Q: The target is a cyclophilin-like domain-containing protein from Staphylococcaceae.

Target sequence: MNTVKIKVEDTIFTANFFDNPTAIEIENLLPLKLTMKELNNNEKYYNFPQNFSKNPQFIKQINKGDIMLYQDNCLVIFYKDFTTNIQYTPIGKINNVENLGIIDNSSDISVSFII

Starting minibinder sequence: MTKEERLEKVIALVKERMKSEGASEEEIEIMGKDVPRLFARTGPKIEALVDEGEDLSQVMAEFFIEEWKKGQ

Modelled complex:
């Protein structure tokens, strides 16, 4: 499990990326700066132009701070808890979730992922 | 048709199919909240593949129903 810094505006989060092949493929692209789109008042997402390996899991319960890959190219950061039937490949989890309120808005955000 | 009108139609089509196939009210409620995500994240890709004259809402609904069935 590897620690990644995630910077949004002036706030830095730390996240642990899992040791699965998909998470490693994404980690190998760092540093990244992405414009992530708002969706449904509980997620920010980014569709990569390339595909990654995937191992979709039936998650059921999403928790704030979860970082997931949807299908083979859609990176998602969830900032609220909810139940879902959508499968995801787990990528990582943000550690300091109580500060995620800064991304709880209707705007697209610029997100930097730094080793 | 507006994106909002299409989303509402797709939600209704998915829920109706799930009900007809015996899904529980809980499953239908969860899927109703999942469809907006699928619509936003995948809908543009589906739209790009659908030929003129096809019913895009029906095609999207069938795609999302197949996603639900994979999670069974």
């Amino acid at each position: 499990m590897n620690t990644v810094k995630i910077k949004v505006e002036d706030t830095i989060f730390t996240a642990n990326f899992f040791d699965n092949p998909t998470a490693i493929e994404i980690e190998n692209l760092l540093p990244l700066k992405l414009t992530m789109k708002e969706l449904n008042n509980n997620e920010k997402y980014y569709n990569f132009p390339q595909n990654f390996s995937k191992n979709p899991q039936f998650i059921k319960q999403i928790n704030k701070g979860d970082i997931m890959l949807y299908q083979d190219n859609c990176l998602v950061i969830f900032y609220k808890d909810f139940t879902t039937n959508i499968q995801y490949t787990p990528i990582g989890k943000i550690n300091n979730v109580e500060n995620l309120g800064i991304i709880d808005n209707s705007s697209d955000i610029s997100v930097s992922f730094i080793i | 048709m507006t994106k909002e009108e299409r989303l509402e139609k797709v939600i209704a089509l998915v829920k109706e199919r799930m009900k007809s196939e015996g899904a529980s009210e809980e499953e239908i409620e969860i899927m109703g909240k999942d469809v907006p995500r699928l619509f936003a994240r995948t809908g543009p890709k589906i739209e790009a593949l659908v030929d003129e004259g096809e019913d895009l809402s029906q095609v999207m609904a069938e795609f999302f129903i197949e996603e639900w069935k994979k999670g069974q």

A: All structures and binding outcomes discussed here are computed predictions, not measurements.

Q: In the first trial, is the binder mutation D34L predicted to reduce affinity for the target?

A: Yes, predicted affinity falls sharply. D34, on the binder's second helix, hydrogen-bonds to target T84 and the backbone of N85 while resting against T84 and I86. Leucine's side chain cannot form those bonds, which may be why the variant has no reliable placement.

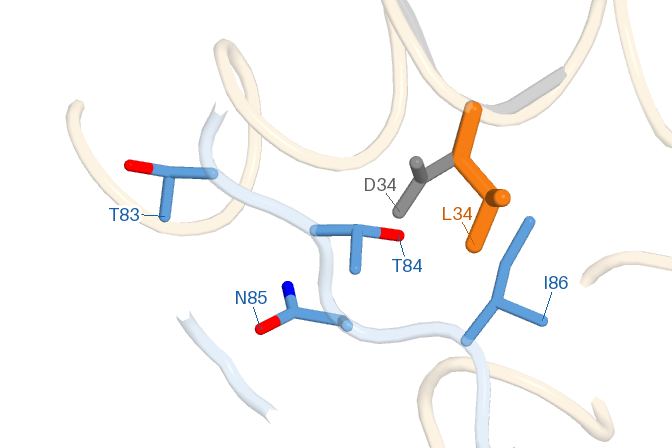
D34L laid onto the earlier pose, with the old side chain gray, the new one orange and target T83, T84, N85 and I86 blue. Dashes in these pictures mark polar contacts in a single prediction; the discussion ignores those that don't recur across predictions.

Q: What happens to predicted binding if we go with I30A?

A: It gets weaker. Binder I30, a helical turn before D34, lies against target loop residues T83, T84 and N85. The variant's position is uncertain, but alanine is probably too small to cover that surface.

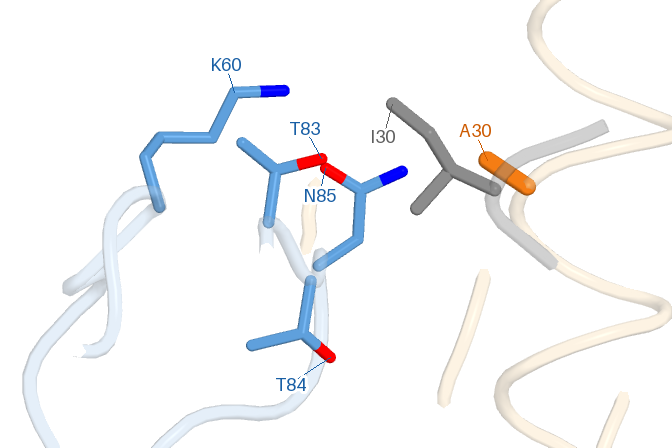
I30A beside target K60, T83, T84 and N85.

Q: True or false: with D34Y, the binder is predicted to bind less well than the best design so far.

A: True, far less well. No convincing bound arrangement emerges. Tyrosine has a hydroxyl, but its bulky ring presumably holds it too far out to replace aspartate's bonds to the target loop.

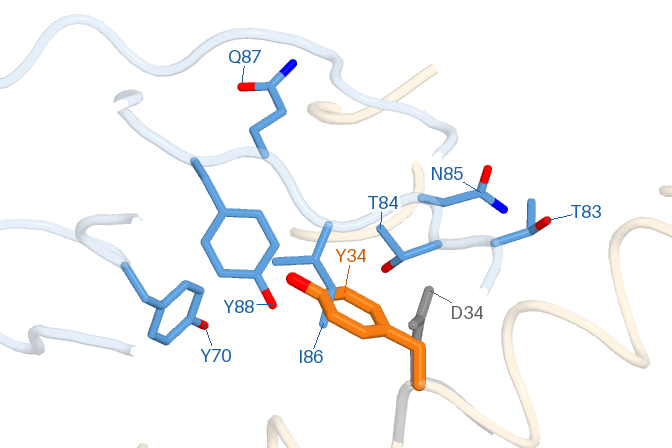
D34Y laid onto the earlier pose, near target Y70 and T83 through Y88.

Q: Does D34S reduce the modelled affinity?

A: Yes, it seems to drop steeply, again without a dependable pose. Being small and polar is evidently not enough: serine may lack the reach or charge that aspartate brings to target T84 and N85.

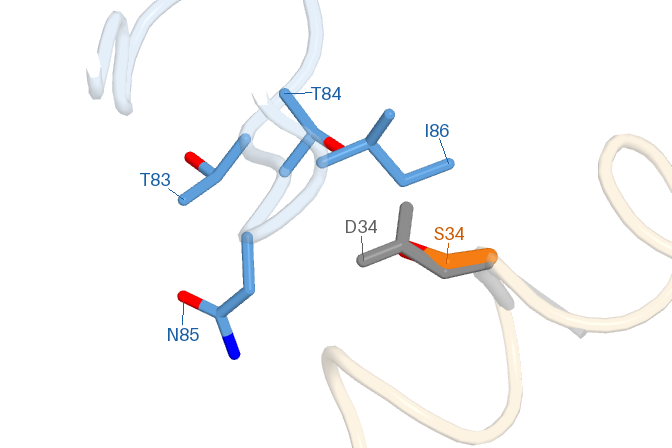
D34S laid onto the earlier pose, near target T83 through I86.

Q: What happens to computed binding with P36M?

A: It weakens. P36, on the binder's second helix, only grazes target L39 and N40, and the methionine variant cannot be placed with confidence. Those faint contacts don't explain the loss.

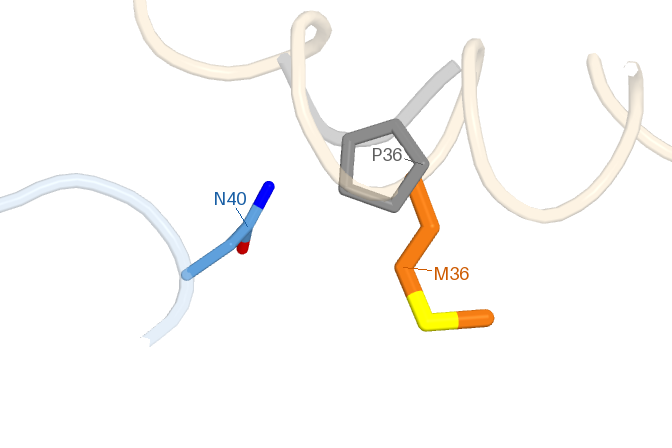
P36M beside target N40.

Q: True or false: D34M leaves predicted binding below that of the best design so far.

A: True, far below, with no clear docking position. Methionine is flexible but cannot reproduce aspartate's hydrogen bonds. Together with leucine, tyrosine and serine, it suggests that the target loop needs a precisely placed carboxylate.

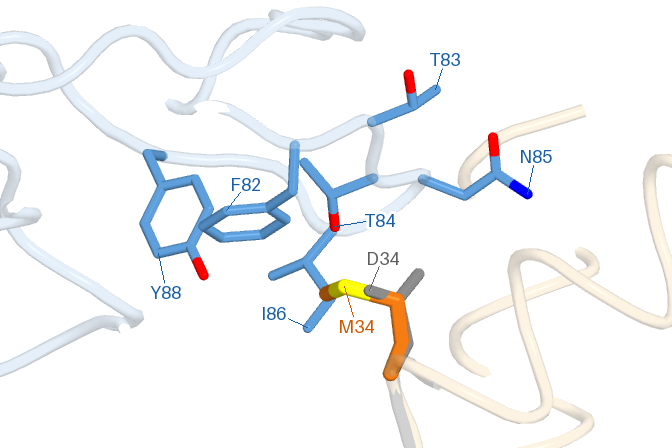
D34M laid onto the earlier pose, near target F82 through I86 and Y88.

Q: Is I30L expected to lower affinity?

A: No, predicted affinity seems steady. Leucine meets target T83, T84 and N85 as isoleucine does, so hydrophobic bulk appears to matter more than branching. The starting sequence remains the best design so far.

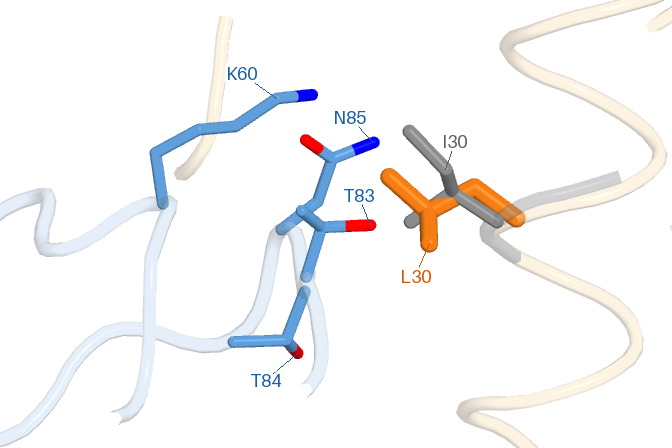
I30L beside target K60, T83, T84 and N85.

Q: What does A40K do to modelled binding?

A: Binding gets weaker in the prediction. A40, on the binder's second helix, sits against target L39. A long, charged lysine may suit that nonpolar contact poorly, though the variant's pose is too uncertain to tell.

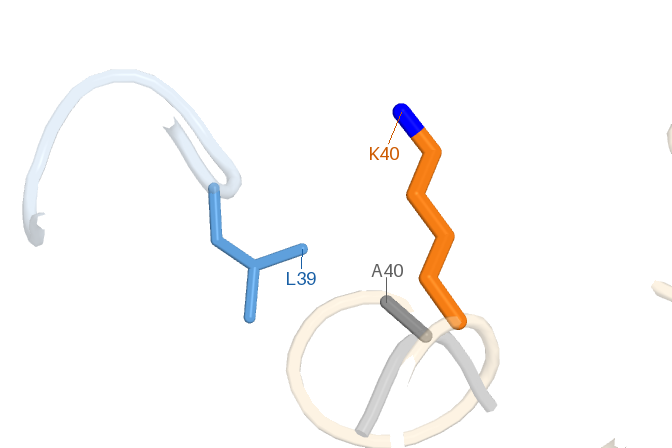
A40K beside target L39.

Q: True or false: with P36I, predicted binding no longer matches the best design so far.

A: False; it is predicted to bind about as well. Isoleucine settles against target N40, which proline only brushes. Binder K45 gains a hydrogen bond to target Q71, while binder R41 loses packing against target Y45 and Y88. These shifts may cancel, and the mutation is not kept.

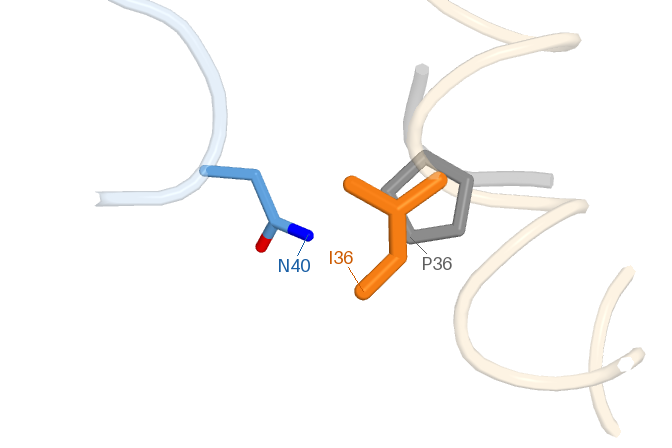
P36I beside target N40.

Q: Does E27D reduce predicted affinity?

A: No, it seems to increase. E27, on the binder's second helix, hardly reaches target N85. The shorter aspartate forms a salt bridge with target K60 and a backbone hydrogen bond with N85, so it probably positions the same charge better. Binder E67 also gains a hydrogen bond to target Q71. E27D is carried forward.

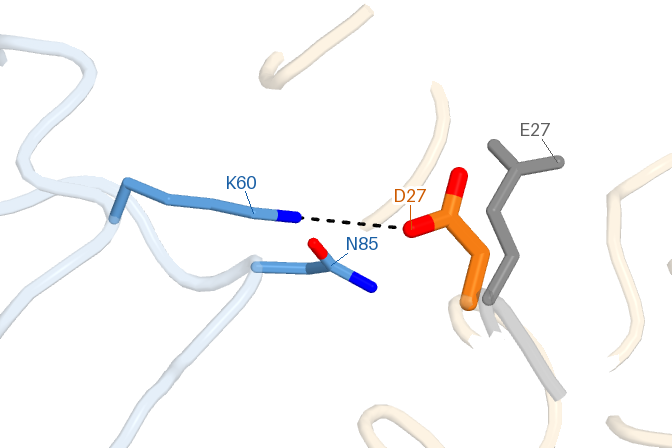
E27D beside target K60 and N85.

Q: What happens to predicted binding if we add R41Y?

A: It improves greatly. In the best design so far, R41 on the second helix forms a salt bridge with target E43, a hydrogen bond with Y88 and a backbone hydrogen bond with N47, and lies against Y45, Y70, C74 and Y88. Tyrosine keeps that packing, adds target L39 and V76, and hydrogen-bonds to E43 and Y88. A ring with a polar tip seems to suit this largely hydrophobic pocket.

Nearby, binder A40 now touches target Y45, and binder R37 gains packing against target E43 but loses its hydrogen bond to N42. R41Y is kept alongside E27D.

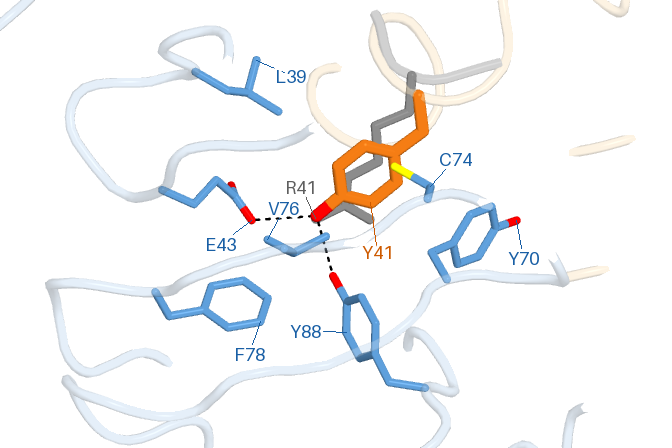
R41Y among target L39, E43, Y70, C74, V76, F78 and Y88.

Q: True or false: with Y41Q, the binder is expected to bind less well than the best design so far.

A: True, by a wide margin. Of tyrosine's partners, glutamine retains only target Y70. Binder L38 and T42 also lose their packing against Y70, and binder A40 parts from target Y45. Glutamine likely leaves the pocket underfilled.

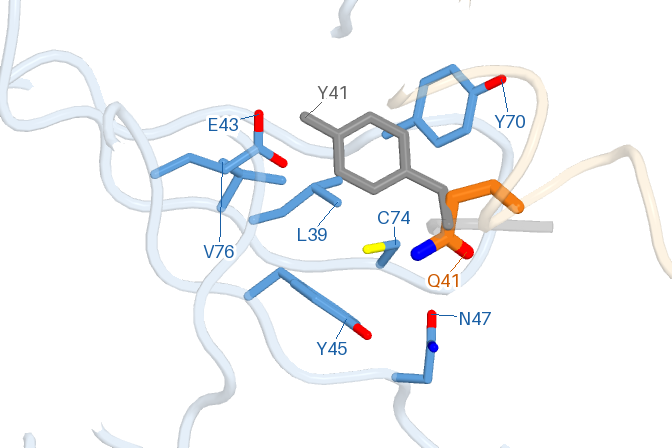
Y41Q among target L39, E43, Y45, N47, Y70, C74 and V76.

Q: Does Y41W lower the computed affinity?

A: Yes, it seems to decrease, though less than with glutamine. Tryptophan touches the same pocket residues as tyrosine but lacks the hydrogen bonds to target E43 and Y88, suggesting that the hydroxyl matters as well as the ring. Binder A40 also loses contact with target Y45, and binder E67 its hydrogen bond to target Y70. Y41 stays.

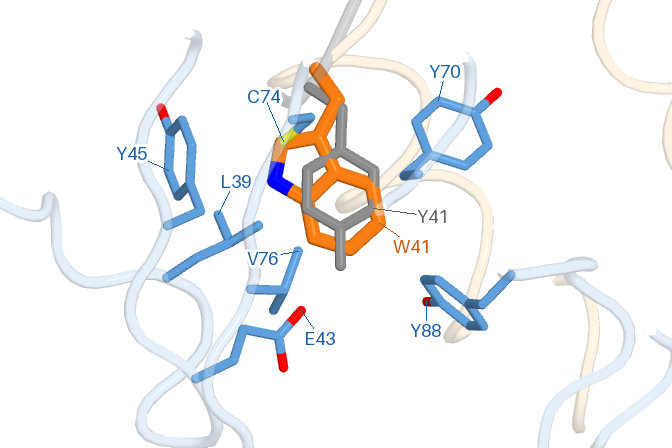
Y41W among target L39, E43, Y45, Y70, C74, V76 and Y88.

Q: How does predicted binding respond to E67I?

A: It weakens. E67, on the binder's third helix, hydrogen-bonds to target Y70, which isoleucine merely skims. The backbone hydrogen bond between binder K70 and target Q87 also disappears. These polar links appear to help secure the third helix, and E67 stays.

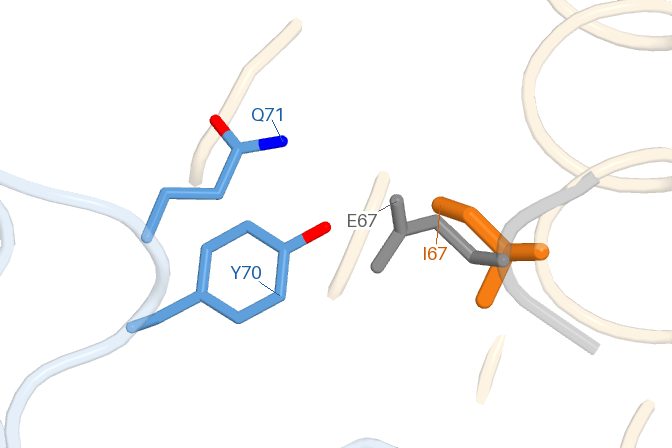
E67I beside target Y70 and Q71.

Q: True or false: E54D makes modelled binding weaker than in the best design so far.

A: False; it is roughly unchanged. Neither side chain at this binder loop position makes lasting contact with the target, and the mutation is not adopted.

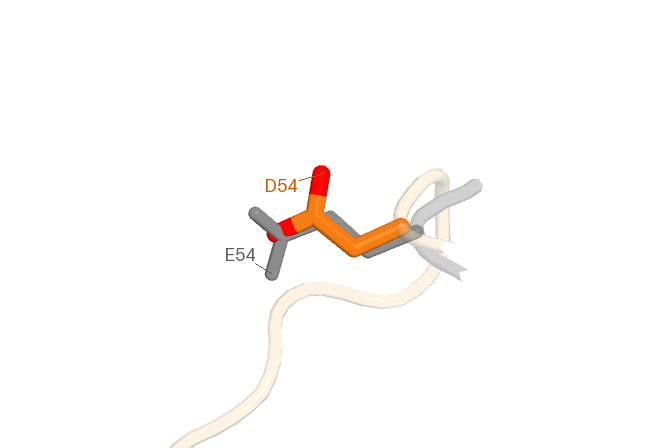
E54D, with no target residue close enough to be drawn.

Q: Is R37W predicted to reduce affinity?

A: Yes, substantially. R37, on the binder's second helix, forms a salt bridge with target E43 and lies along L39, F82 and I86. Tryptophan gives up the salt bridge and F82, reaching instead to target Y45, Y70, C74 and V76, which line the pocket used by binder Y41.

The rings may compete for space, since Y41 leaves target L39 and picks up N47, Q71 and N73. Binder L38 and A40 lose packing too. R37 stays.

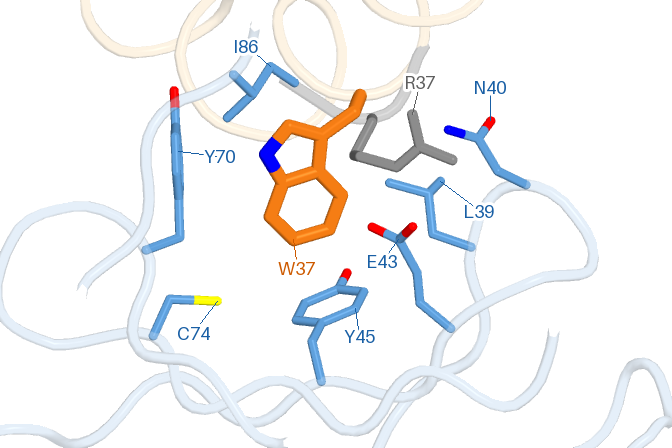
R37W among target L39, N40, E43, Y45, Y70, C74 and I86.

Q: What happens to computed binding if we go with T42N?

A: It gets weaker. T42, on the binder's second helix, rests against target Y70. Asparagine keeps that contact and adds a hydrogen bond, but binder E67 loses its own bond to Y70. The new bond may displace a more useful one, and T42 stays.

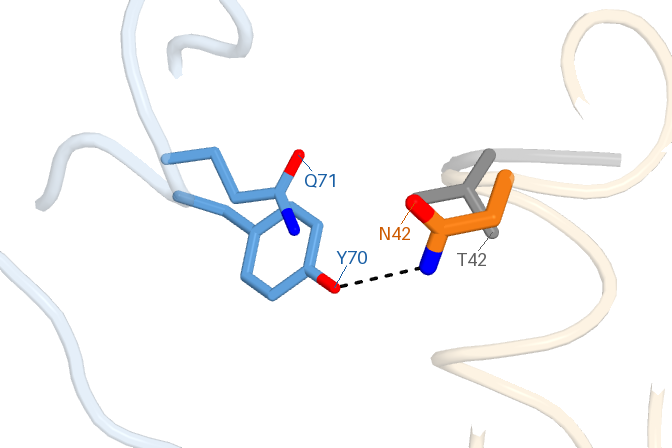
T42N beside target Y70 and Q71.

Q: Which design comes out best overall?

A: E27D+R41Y, which is predicted to bind far better than the starting design and has a confidently modelled interface.

Its sequence: MTKEERLEKVIALVKERMKSEGASEEDIEIMGKDVPRLFAYTGPKIEALVDEGEDLSQVMAEFFIEEWKKGQ

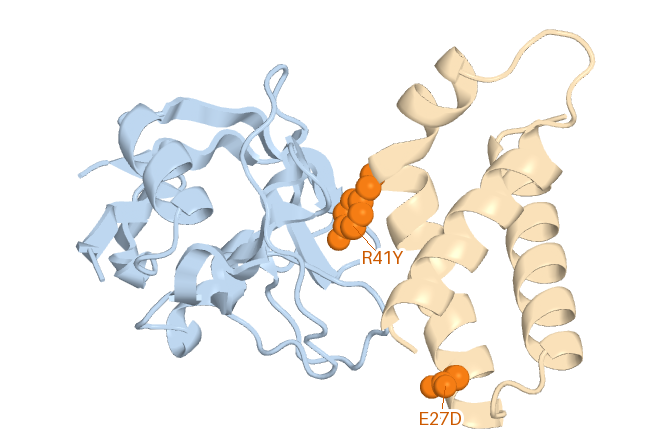
The whole final complex, with the target pale blue, the binder pale orange and the E27D+R41Y side chains as orange spheres.

Q: What does this target want from a binder?

A: The predictions favor an interface carried by the binder's second helix. Tyrosine at position 41 fills the pocket on the target's strands and bonds to target E43 and Y88, while arginine at 37 pairs with that same E43. The target's T83 to I86 loop is best served by aspartate at binder position 34 and isoleucine or leucine at 30, with aspartate at 27 meeting target K60.

In support, the predictions favor keeping binder A40 against target L39 and Y45, and binder T42 and E67 at target Y70. Binder L38 also touches Y70, though no trial tests it.

They disfavor replacing binder D34, shrinking I30 to alanine, or using methionine at 36, lysine at 40, glutamine at 41, or tryptophan at 37 or 41. Mutations that cost binder E67 its hydrogen bond to target Y70 also look best avoided.